Student: The target is a type II toxin-antitoxin system HicB family antitoxin from Bacillota. Its site mixes an exposed strand, acidic side chains and a partly nonpolar helix. How can a 92-residue minibinder cover that surface while paying for the water it strips from polar groups?

Target sequence: MKKADRYFYPAVFTYESGQEIAVDFPDLKCATSGVNDDDAFLSARELLGCVLYGLEEDGEDIPAPTPLSQVKAQPNERAVLVDVYMPSIRQANINRSVNRTVTLPAWLNAAALEHGINFSQVLQDALKSQLHIG

Starting binder: SRRRYSLEELRARVIEALRSMSEEELESPAAVVRALSRVFSRLEGESPSYHKVGGLSAPIGMNLSPEGRAFLKEELAKRGYRLIKNFIQLVR

The predicted pose of the binder on its target:
């Protein structure tokens, strides 16, 4: 099934005195917050991209967005249409570093430390070689 | 210069906030974020390095100590939420 390049979903920003702005996507059952309008919007885009990427990778159905005109908002809320460009998000997650715990013989670990070996780079190079990647 | 809080104080306040929410409120990610944001606004010193970034308060879950974040993640998971970076997602 073809993945879309861009998604548009309504978010609801909730304003309460003395509180961060709450941001939620009613269609995706997720929320975050921001300290001001700019931060809330950028956090909304990050959240939307993260959740949609997760749904794509898990092979789950992506809920259809509610049209912005149909989103119910209380007096202290604002409905905001938020978009994400998925190719950038997919590429960023391909390049993301992850932690991996490994066990080494004590003598080898000590020798590597003494020689200032970059364990991560050595592991990456070795894996790329075994996988026949560039 | 803000007051530090203990892990025990963080635990107590998060538990109180989440336990005071009805089942209907817990089905609303926005309500949960607001409840946690109120806890954060009353706690000082948990992530002091983030208080110096332009005067902005810490986002939910991003500025806690590793121990505090692990606790928050566990409590949210008990209630059907996943904590990802600074957002929550109801996963049922």
């Amino acid at each position: 099934m073809k993945k879309a390049d861009r998604y548009f979903y309504p978010a609801v920003f909730t304003y309460e005195s003395g509180q961060e702005i709450a941001v939620d996507f009613p269609d995706l059952k997720c929320a975050t917050s921001g300290v001001n309008d700019d931060d809330a919007f950028l956090s909304a885009r990050e959240l939307l991209g993260c959740v949609l990427y997760g749904l794509e990778e898990d092979g789950e159905d992506i809920p259809a967005p509610t049209p912005l005109s149909q989103v119910k908002a209380q007096p202290n809320e604002r409905a905001v249409l938020v978009d994400v460009y998925m190719p950038s998000i997919r590429q960023a997650n391909i390049n993301r570093s992850v932690n991996r715990t490994v066990t080494l013989p004590a003598w080898l670990n000590a020798a590597a430390l003494e020689h200032g070996i970059n364990f991560s780079q050595v592991l990456q190079d070795a894996l790329k070689s075994q996988l026949h990647i560039g | 210069s803000r007051r530090r809080y203990s892990l025990e104080e963080l635990r107590a306040r998060v538990i109180e906030a989440l336990r005071s929410m009805s089942e209907e409120e817990l089905e609303s990610p926005a309500a949960v974020v607001r409840a946690l944001s109120r806890v954060f606004s009353r706690l000082e010193g948990e992530s002091p390095s983030y208080h110096k970034v332009g005067g902005l308060s810490a986002p939910i879950g991003m500025n806690l100590s590793p121990e505090g974040r692990a606790f928050l993640k566990e409590e949210l998971a008990k209630r059907g939420y996943r904590l990802i970076k600074n957002f929550i997602q109801l996963v049922r």

Tutor: The structures and binding outcomes we discuss are all computed, not measured. Initially, binder I88 and L90 in strand 2 form backbone hydrogen bonds with target A31 and K29, while binder F87 lies against the target's helix. Binder helix 3 covers the target's strands, with R34 and R38 forming salt bridges to target E16.

Student: Do the binder replacements R34->Y and R38->H make it stick better?

Tutor: No, predicted binding is worse, and no reliable pose emerges. Removing both arginines may leave target E16 without a positive partner. We keep the starting binder as the working design.

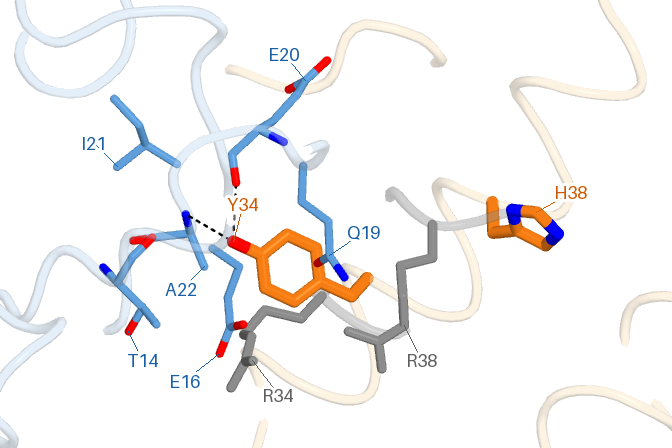
R34->Y and R38->H near target T14, E16, Q19 and A22, with old side chains gray, new ones orange and target residues blue. Each close-up shows one of several predicted models, with close polar atoms joined by dashes; the text goes by what most predictions agree on, which may be fewer bonds.

Student: How do A30->K, S37->N and F87->H change affinity?

Tutor: They probably raise it greatly, and this becomes the working design. In helix 3, K30 keeps alanine's contact with target D24 and reaches T14 and E77, forming a salt bridge with the latter. N37 hydrogen-bonds to target S33, which serine only grazed. H87 gives up phenylalanine's contact with target C50 but hydrogen-bonds to T32 and E46. Each plausibly satisfies polar groups, though their shares cannot be separated.

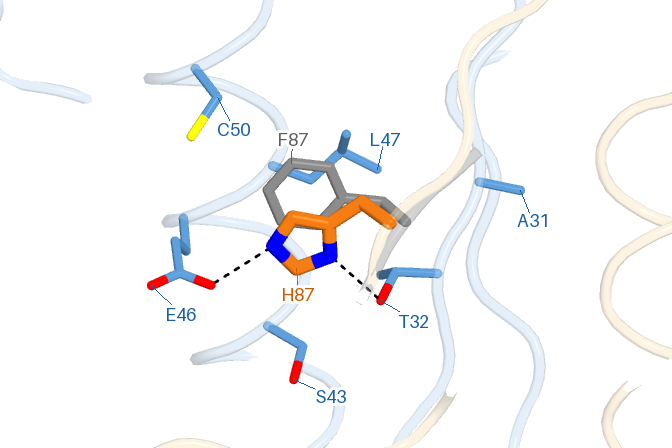
F87->H among target T32, S43, E46, L47 and C50.

Student: What happens with K30->F and V33->T?

Tutor: Predicted affinity falls sharply, with no dependable pose. Phenylalanine cannot replace lysine's salt bridge to target E77, and threonine puts a hydroxyl where valine packed against target A22, A31 and T32. Either could be costly.

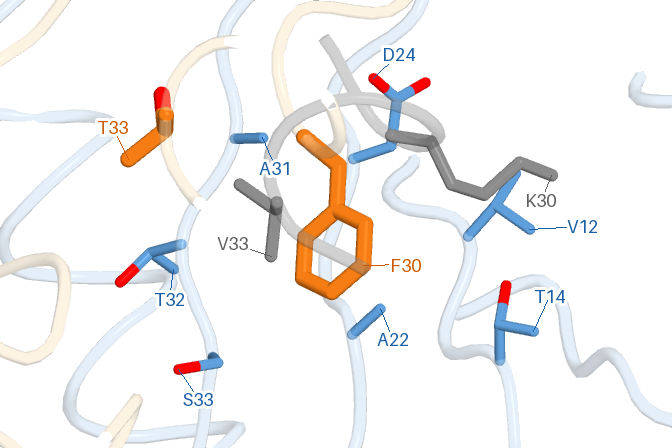
K30->F and V33->T near target T14, A22, D24, A31 and T32.

Student: With P29->T and L56->M, would the binder hold more firmly?

Tutor: No, about as firmly in the model, so neither is kept. Threonine in helix 3 retains proline's contacts with target K29 and C30, losing A31. In helix 4, leucine only brushed target D39, and methionine finds no lasting partner.

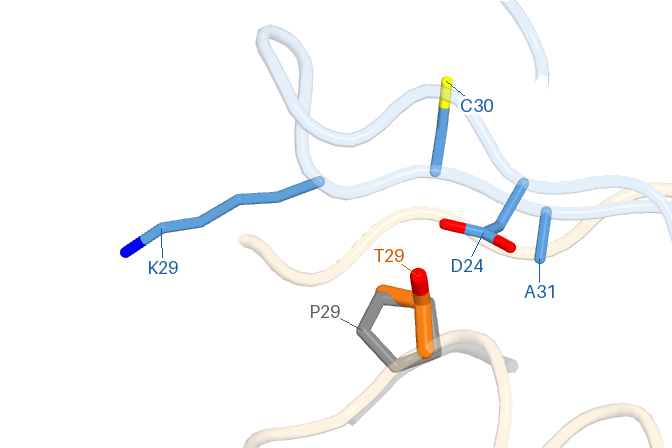
P29->T beside target K29, C30 and A31.

Student: Do P29->D and K85->E improve binding?

Tutor: No, predicted binding is much worse, and the pose is uncertain. Binder loop residue K85 had a salt bridge with target E46, which glutamate would probably repel. Aspartate also brings charge to proline's packing site, so the blame may be shared.

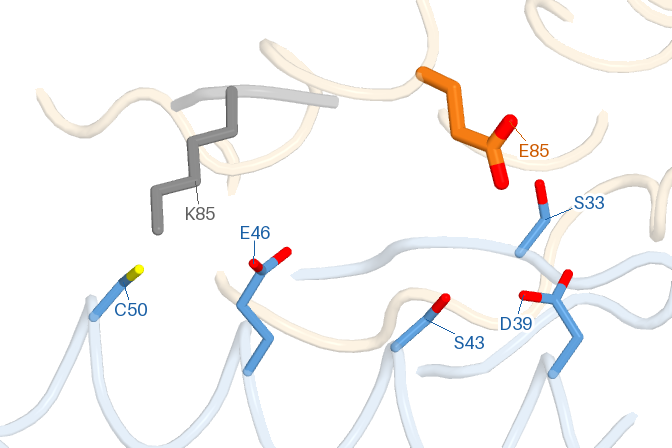
K85->E laid onto the earlier pose, near target S43, E46 and C50.

Student: How do R34->V, H87->R and I88->M affect affinity?

Tutor: They probably lower it, and the pose shifts. Valine loses the salt bridge to target E16. R87 pairs with target D39, abandoning histidine's hydrogen bonds to T32 and E46. M88's backbone bonds to target T32 and S33 instead of A31, suggesting that the strands slip into a less favorable alignment.

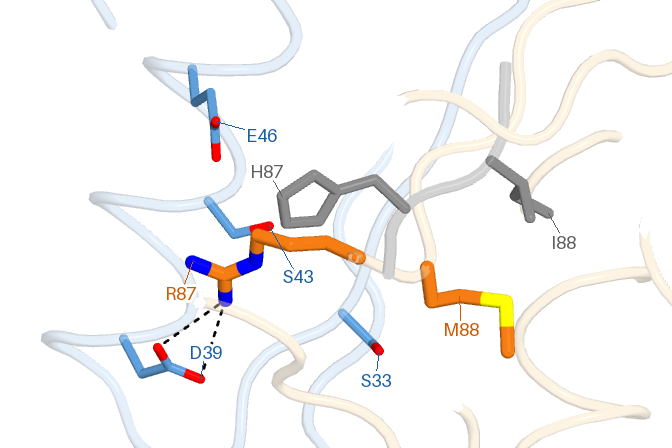
H87->R and I88->M near target S33, D39, S43 and E46, with the old binder laid onto the new pose.

Student: What follows from R34->Y, N37->L and H87->F?

Tutor: Predicted affinity falls steeply. All three still pack: Y34 against target E16, Q19 and A22, L37 against E20, and F87 against T32 and the helix. But the E16 salt bridges and the hydrogen bonds to target S33, T32 and E46 disappear. Covering these polar groups without bonding to them seems a poor trade.

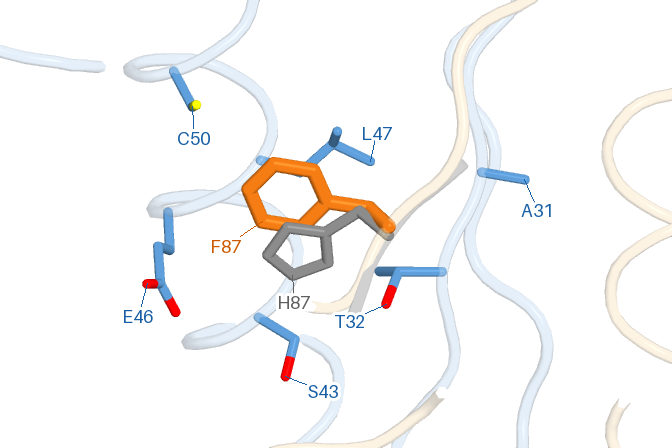
H87->F beside target T32, E46, L47 and C50.

Student: Would P29->Y and H51->L give a firmer hold?

Tutor: No, a far weaker one is predicted, without a convincing pose. Tyrosine may crowd the target's strand at K29 to A31, where proline fitted. The binder loop's contact with target V35, made by H51, could matter too.

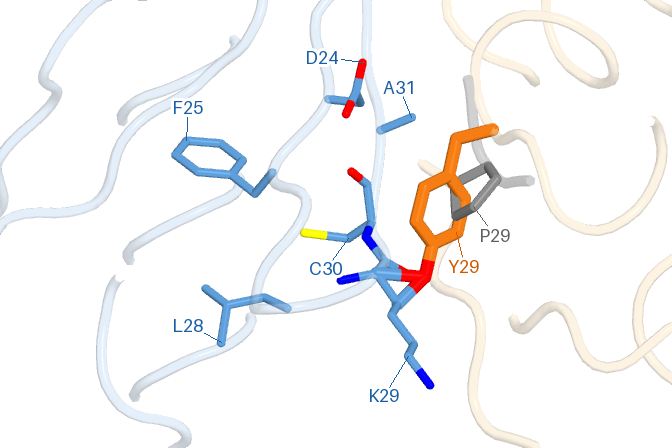
P29->Y near target D24, K29, C30 and A31.

Student: Do I60->V and Q89->N help it stick?

Tutor: No, modelled binding is much worse. The shorter N89 in strand 2 keeps target C30 but no longer reaches V51. In helix 4, V60 loses a faint touch on target S33, as neighboring P59 loses its packing there. These small changes hardly explain so large a drop.

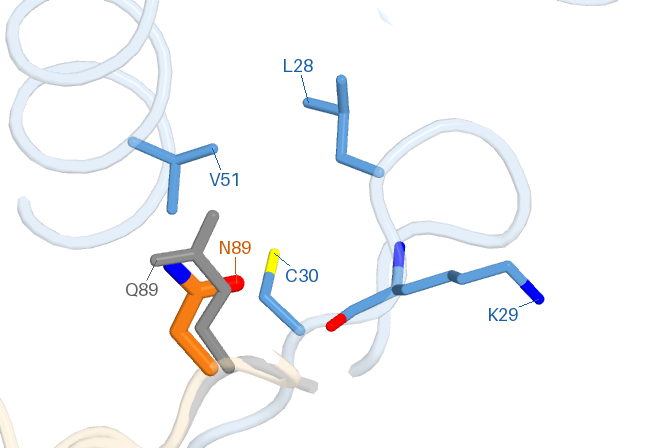
Q89->N near target C30 and V51.

Student: How do S41->V and I88->V change affinity?

Tutor: They probably leave it unchanged, and neither is kept. V88 preserves isoleucine's backbone bonding and packing with target A31, perhaps because both branch at the beta carbon, which suits strands. Position 41 in helix 3 stays marginal. Binder R38 loses its salt bridge to target E16 with no evident net cost.

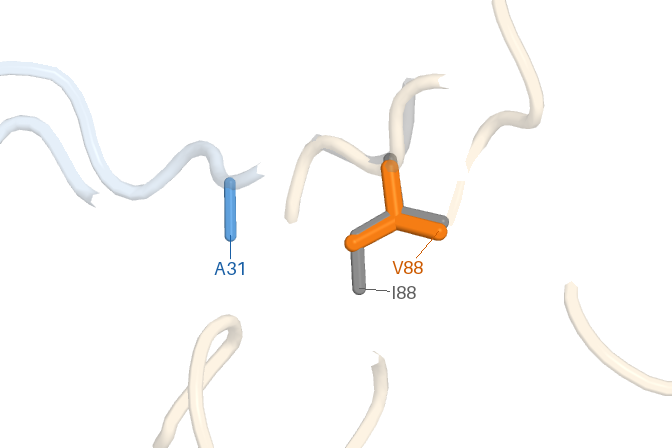
I88->V beside target A31.

Student: What happens with I88->L and Q89->Y?

Tutor: Predicted affinity falls. Leucine keeps the backbone bond to target A31 but stops packing against it. Tyrosine retains target V51 and trades C30 for L47. Strand 2 may therefore sit less snugly against its partner strand.

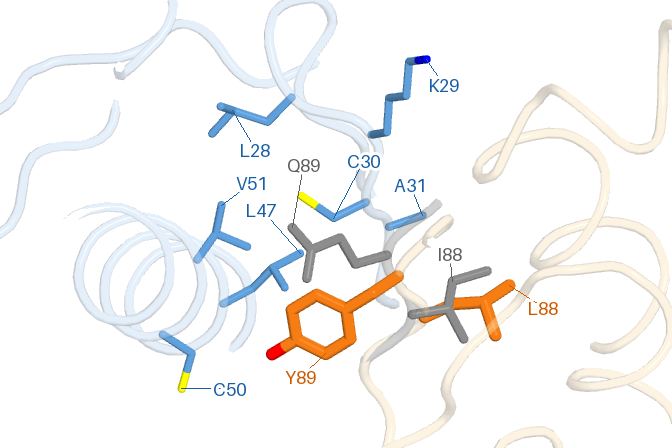
Q89->Y and I88->L near target C30, A31, L47 and V51.

Student: With E9->A and V33->Y, would it hold more firmly?

Tutor: Yes, more firmly by prediction, making this the working design. Tyrosine keeps target A31 and T32 and trades A22 for S33, while binder K30 gains A22 and a hydrogen bond to T14. R38's salt bridge goes. The ring may cover the strand better, although position 9 in helix 1, which has no steady target contact, could contribute indirectly.

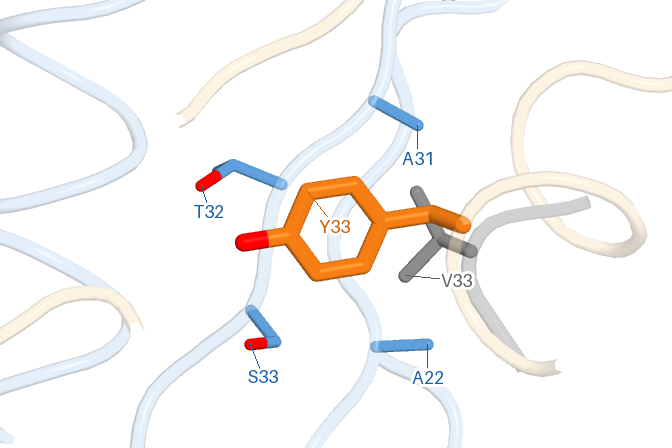
V33->Y near target A22, A31, T32 and S33.

Student: Do Y33->W, R34->F and R38->I improve binding?

Tutor: No, predicted binding is worse. Tryptophan keeps tyrosine's packing and adds a hydrogen bond to target S33, and R38 was already peripheral. Suspicion falls on F34, which packs but cannot reproduce arginine's salt bridge to target E16 or hydrogen bonds to Q19 and the T14 backbone.

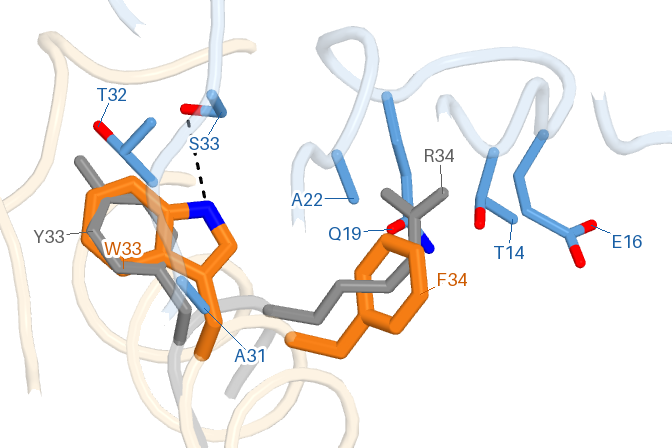
R34->F and Y33->W near target T14, E16, Q19, A31 and S33.

Student: How do P29->R and I84->W change affinity?

Tutor: They probably lower it greatly, and no trustworthy pose appears. Proline packed against target K29 and C30, and I84 in strand 1 against target C50. Both replacements add bulk, and arginine might also repel the target's lysine.

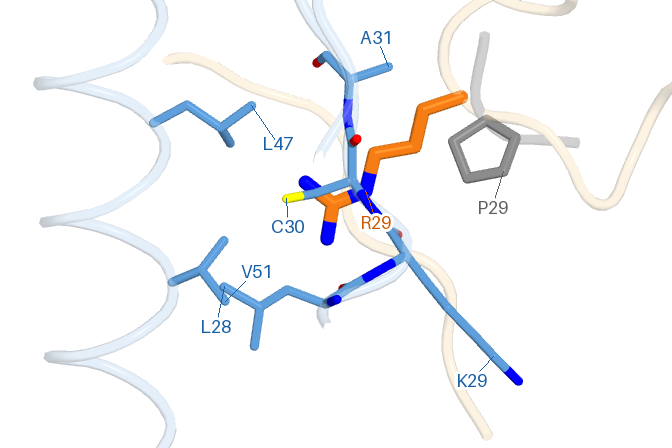
P29->R laid onto the earlier pose, near target K29, C30 and A31.

Student: What do R38->M and L56->W do?

Tutor: Predicted affinity holds steady, and the working design stays. Methionine loses arginine's slight touch on target Q19, while tryptophan only skims target E20 and V35. Both positions appear to lie at the rim.

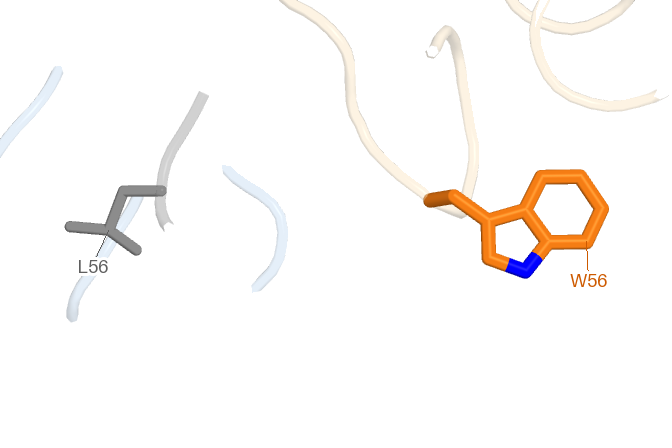
L56->W with the old binder laid onto the new pose and no target residue close enough to draw.

Student: Would A12->E and P59->K tighten the hold?

Tutor: Yes, the predicted hold is firmer, and both enter the working design. Neither E12 in helix 1 nor K59 in helix 4 steadily touches the target, whereas proline grazed target E20. However, binder N37 and the L56 backbone now hydrogen-bond to E20. The effect seems indirect, perhaps a resettling of helix 4 or lysine's attraction to that acid.

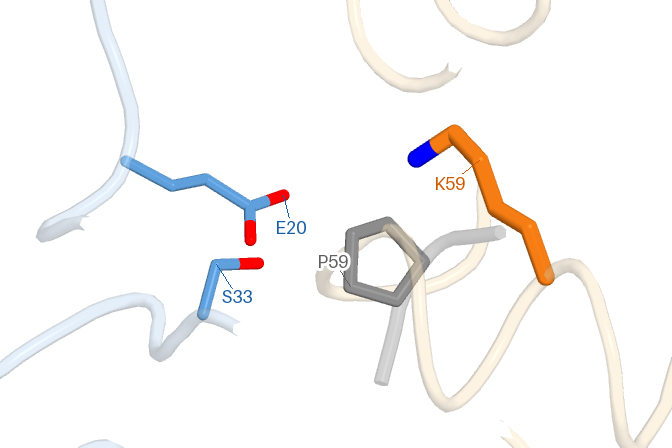
P59->K near target E20 and S33.

Student: Do R34->K, K85->L and H87->F make it stick better?

Tutor: No, predicted binding is far worse, and the pose moves. K34 keeps the salt bridge to target E16 but loses Q19. L85 and F87 still pack against the target's helix, yet forfeit the salt bridge to E46 and the hydrogen bonds to T32 and E46. Leaving that acid covered but unpaired is a likely cost.

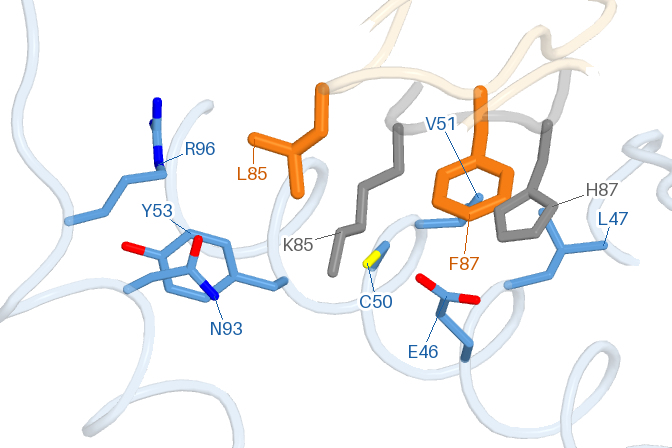
H87->F and K85->L near target E46, L47 and C50.

Student: Which design is best overall?

Tutor: The one carrying E9->A, A12->E, A30->K, V33->Y, S37->N, P59->K and F87->H. It has a confidently modelled interface and is predicted to bind far better than the start.

Final binder: SRRRYSLEALRERVIEALRSMSEEELESPKAVYRALNRVFSRLEGESPSYHKVGGLSAKIGMNLSPEGRAFLKEELAKRGYRLIKNHIQLVR

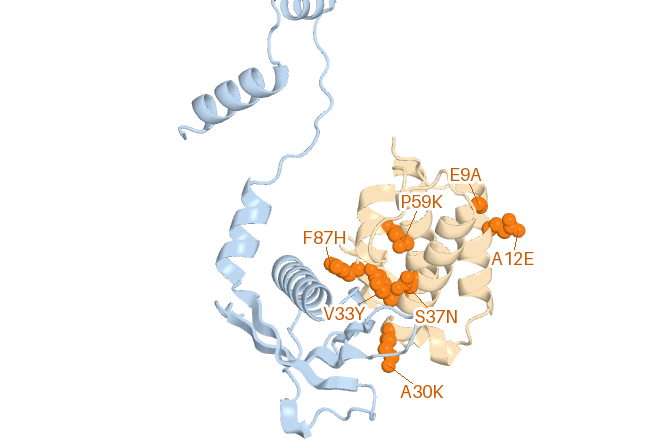
The final complex, with the target pale blue, the binder pale orange and side chains that differ from the start as orange spheres.

Student: So what does this target want from a binder?

Tutor: The predictions favor a paired strand surrounded by partners for the target's acids, though no replacement is tested alone. Binder positions 88 and 90 supply the backbone pairing, with isoleucine or valine preferred at 88 and Q89 spanning target C30 and V51. Binder K85 and H87 meet target E46, and I84 covers target C50. Helix 3 does best with a compact, uncharged residue at 29, lysine at 30 for target E77, tyrosine at 33 over the strand, arginine at 34 for target E16 and Q19, and asparagine at 37 for target E20. Binder positions 38, 41 and 56 look tolerant.

The predictions argue against bulk or charge at binder position 29, an acid facing target E46, and trading the bonding side chains at binder positions 30, 34, 85 and 87 for nonpolar packing.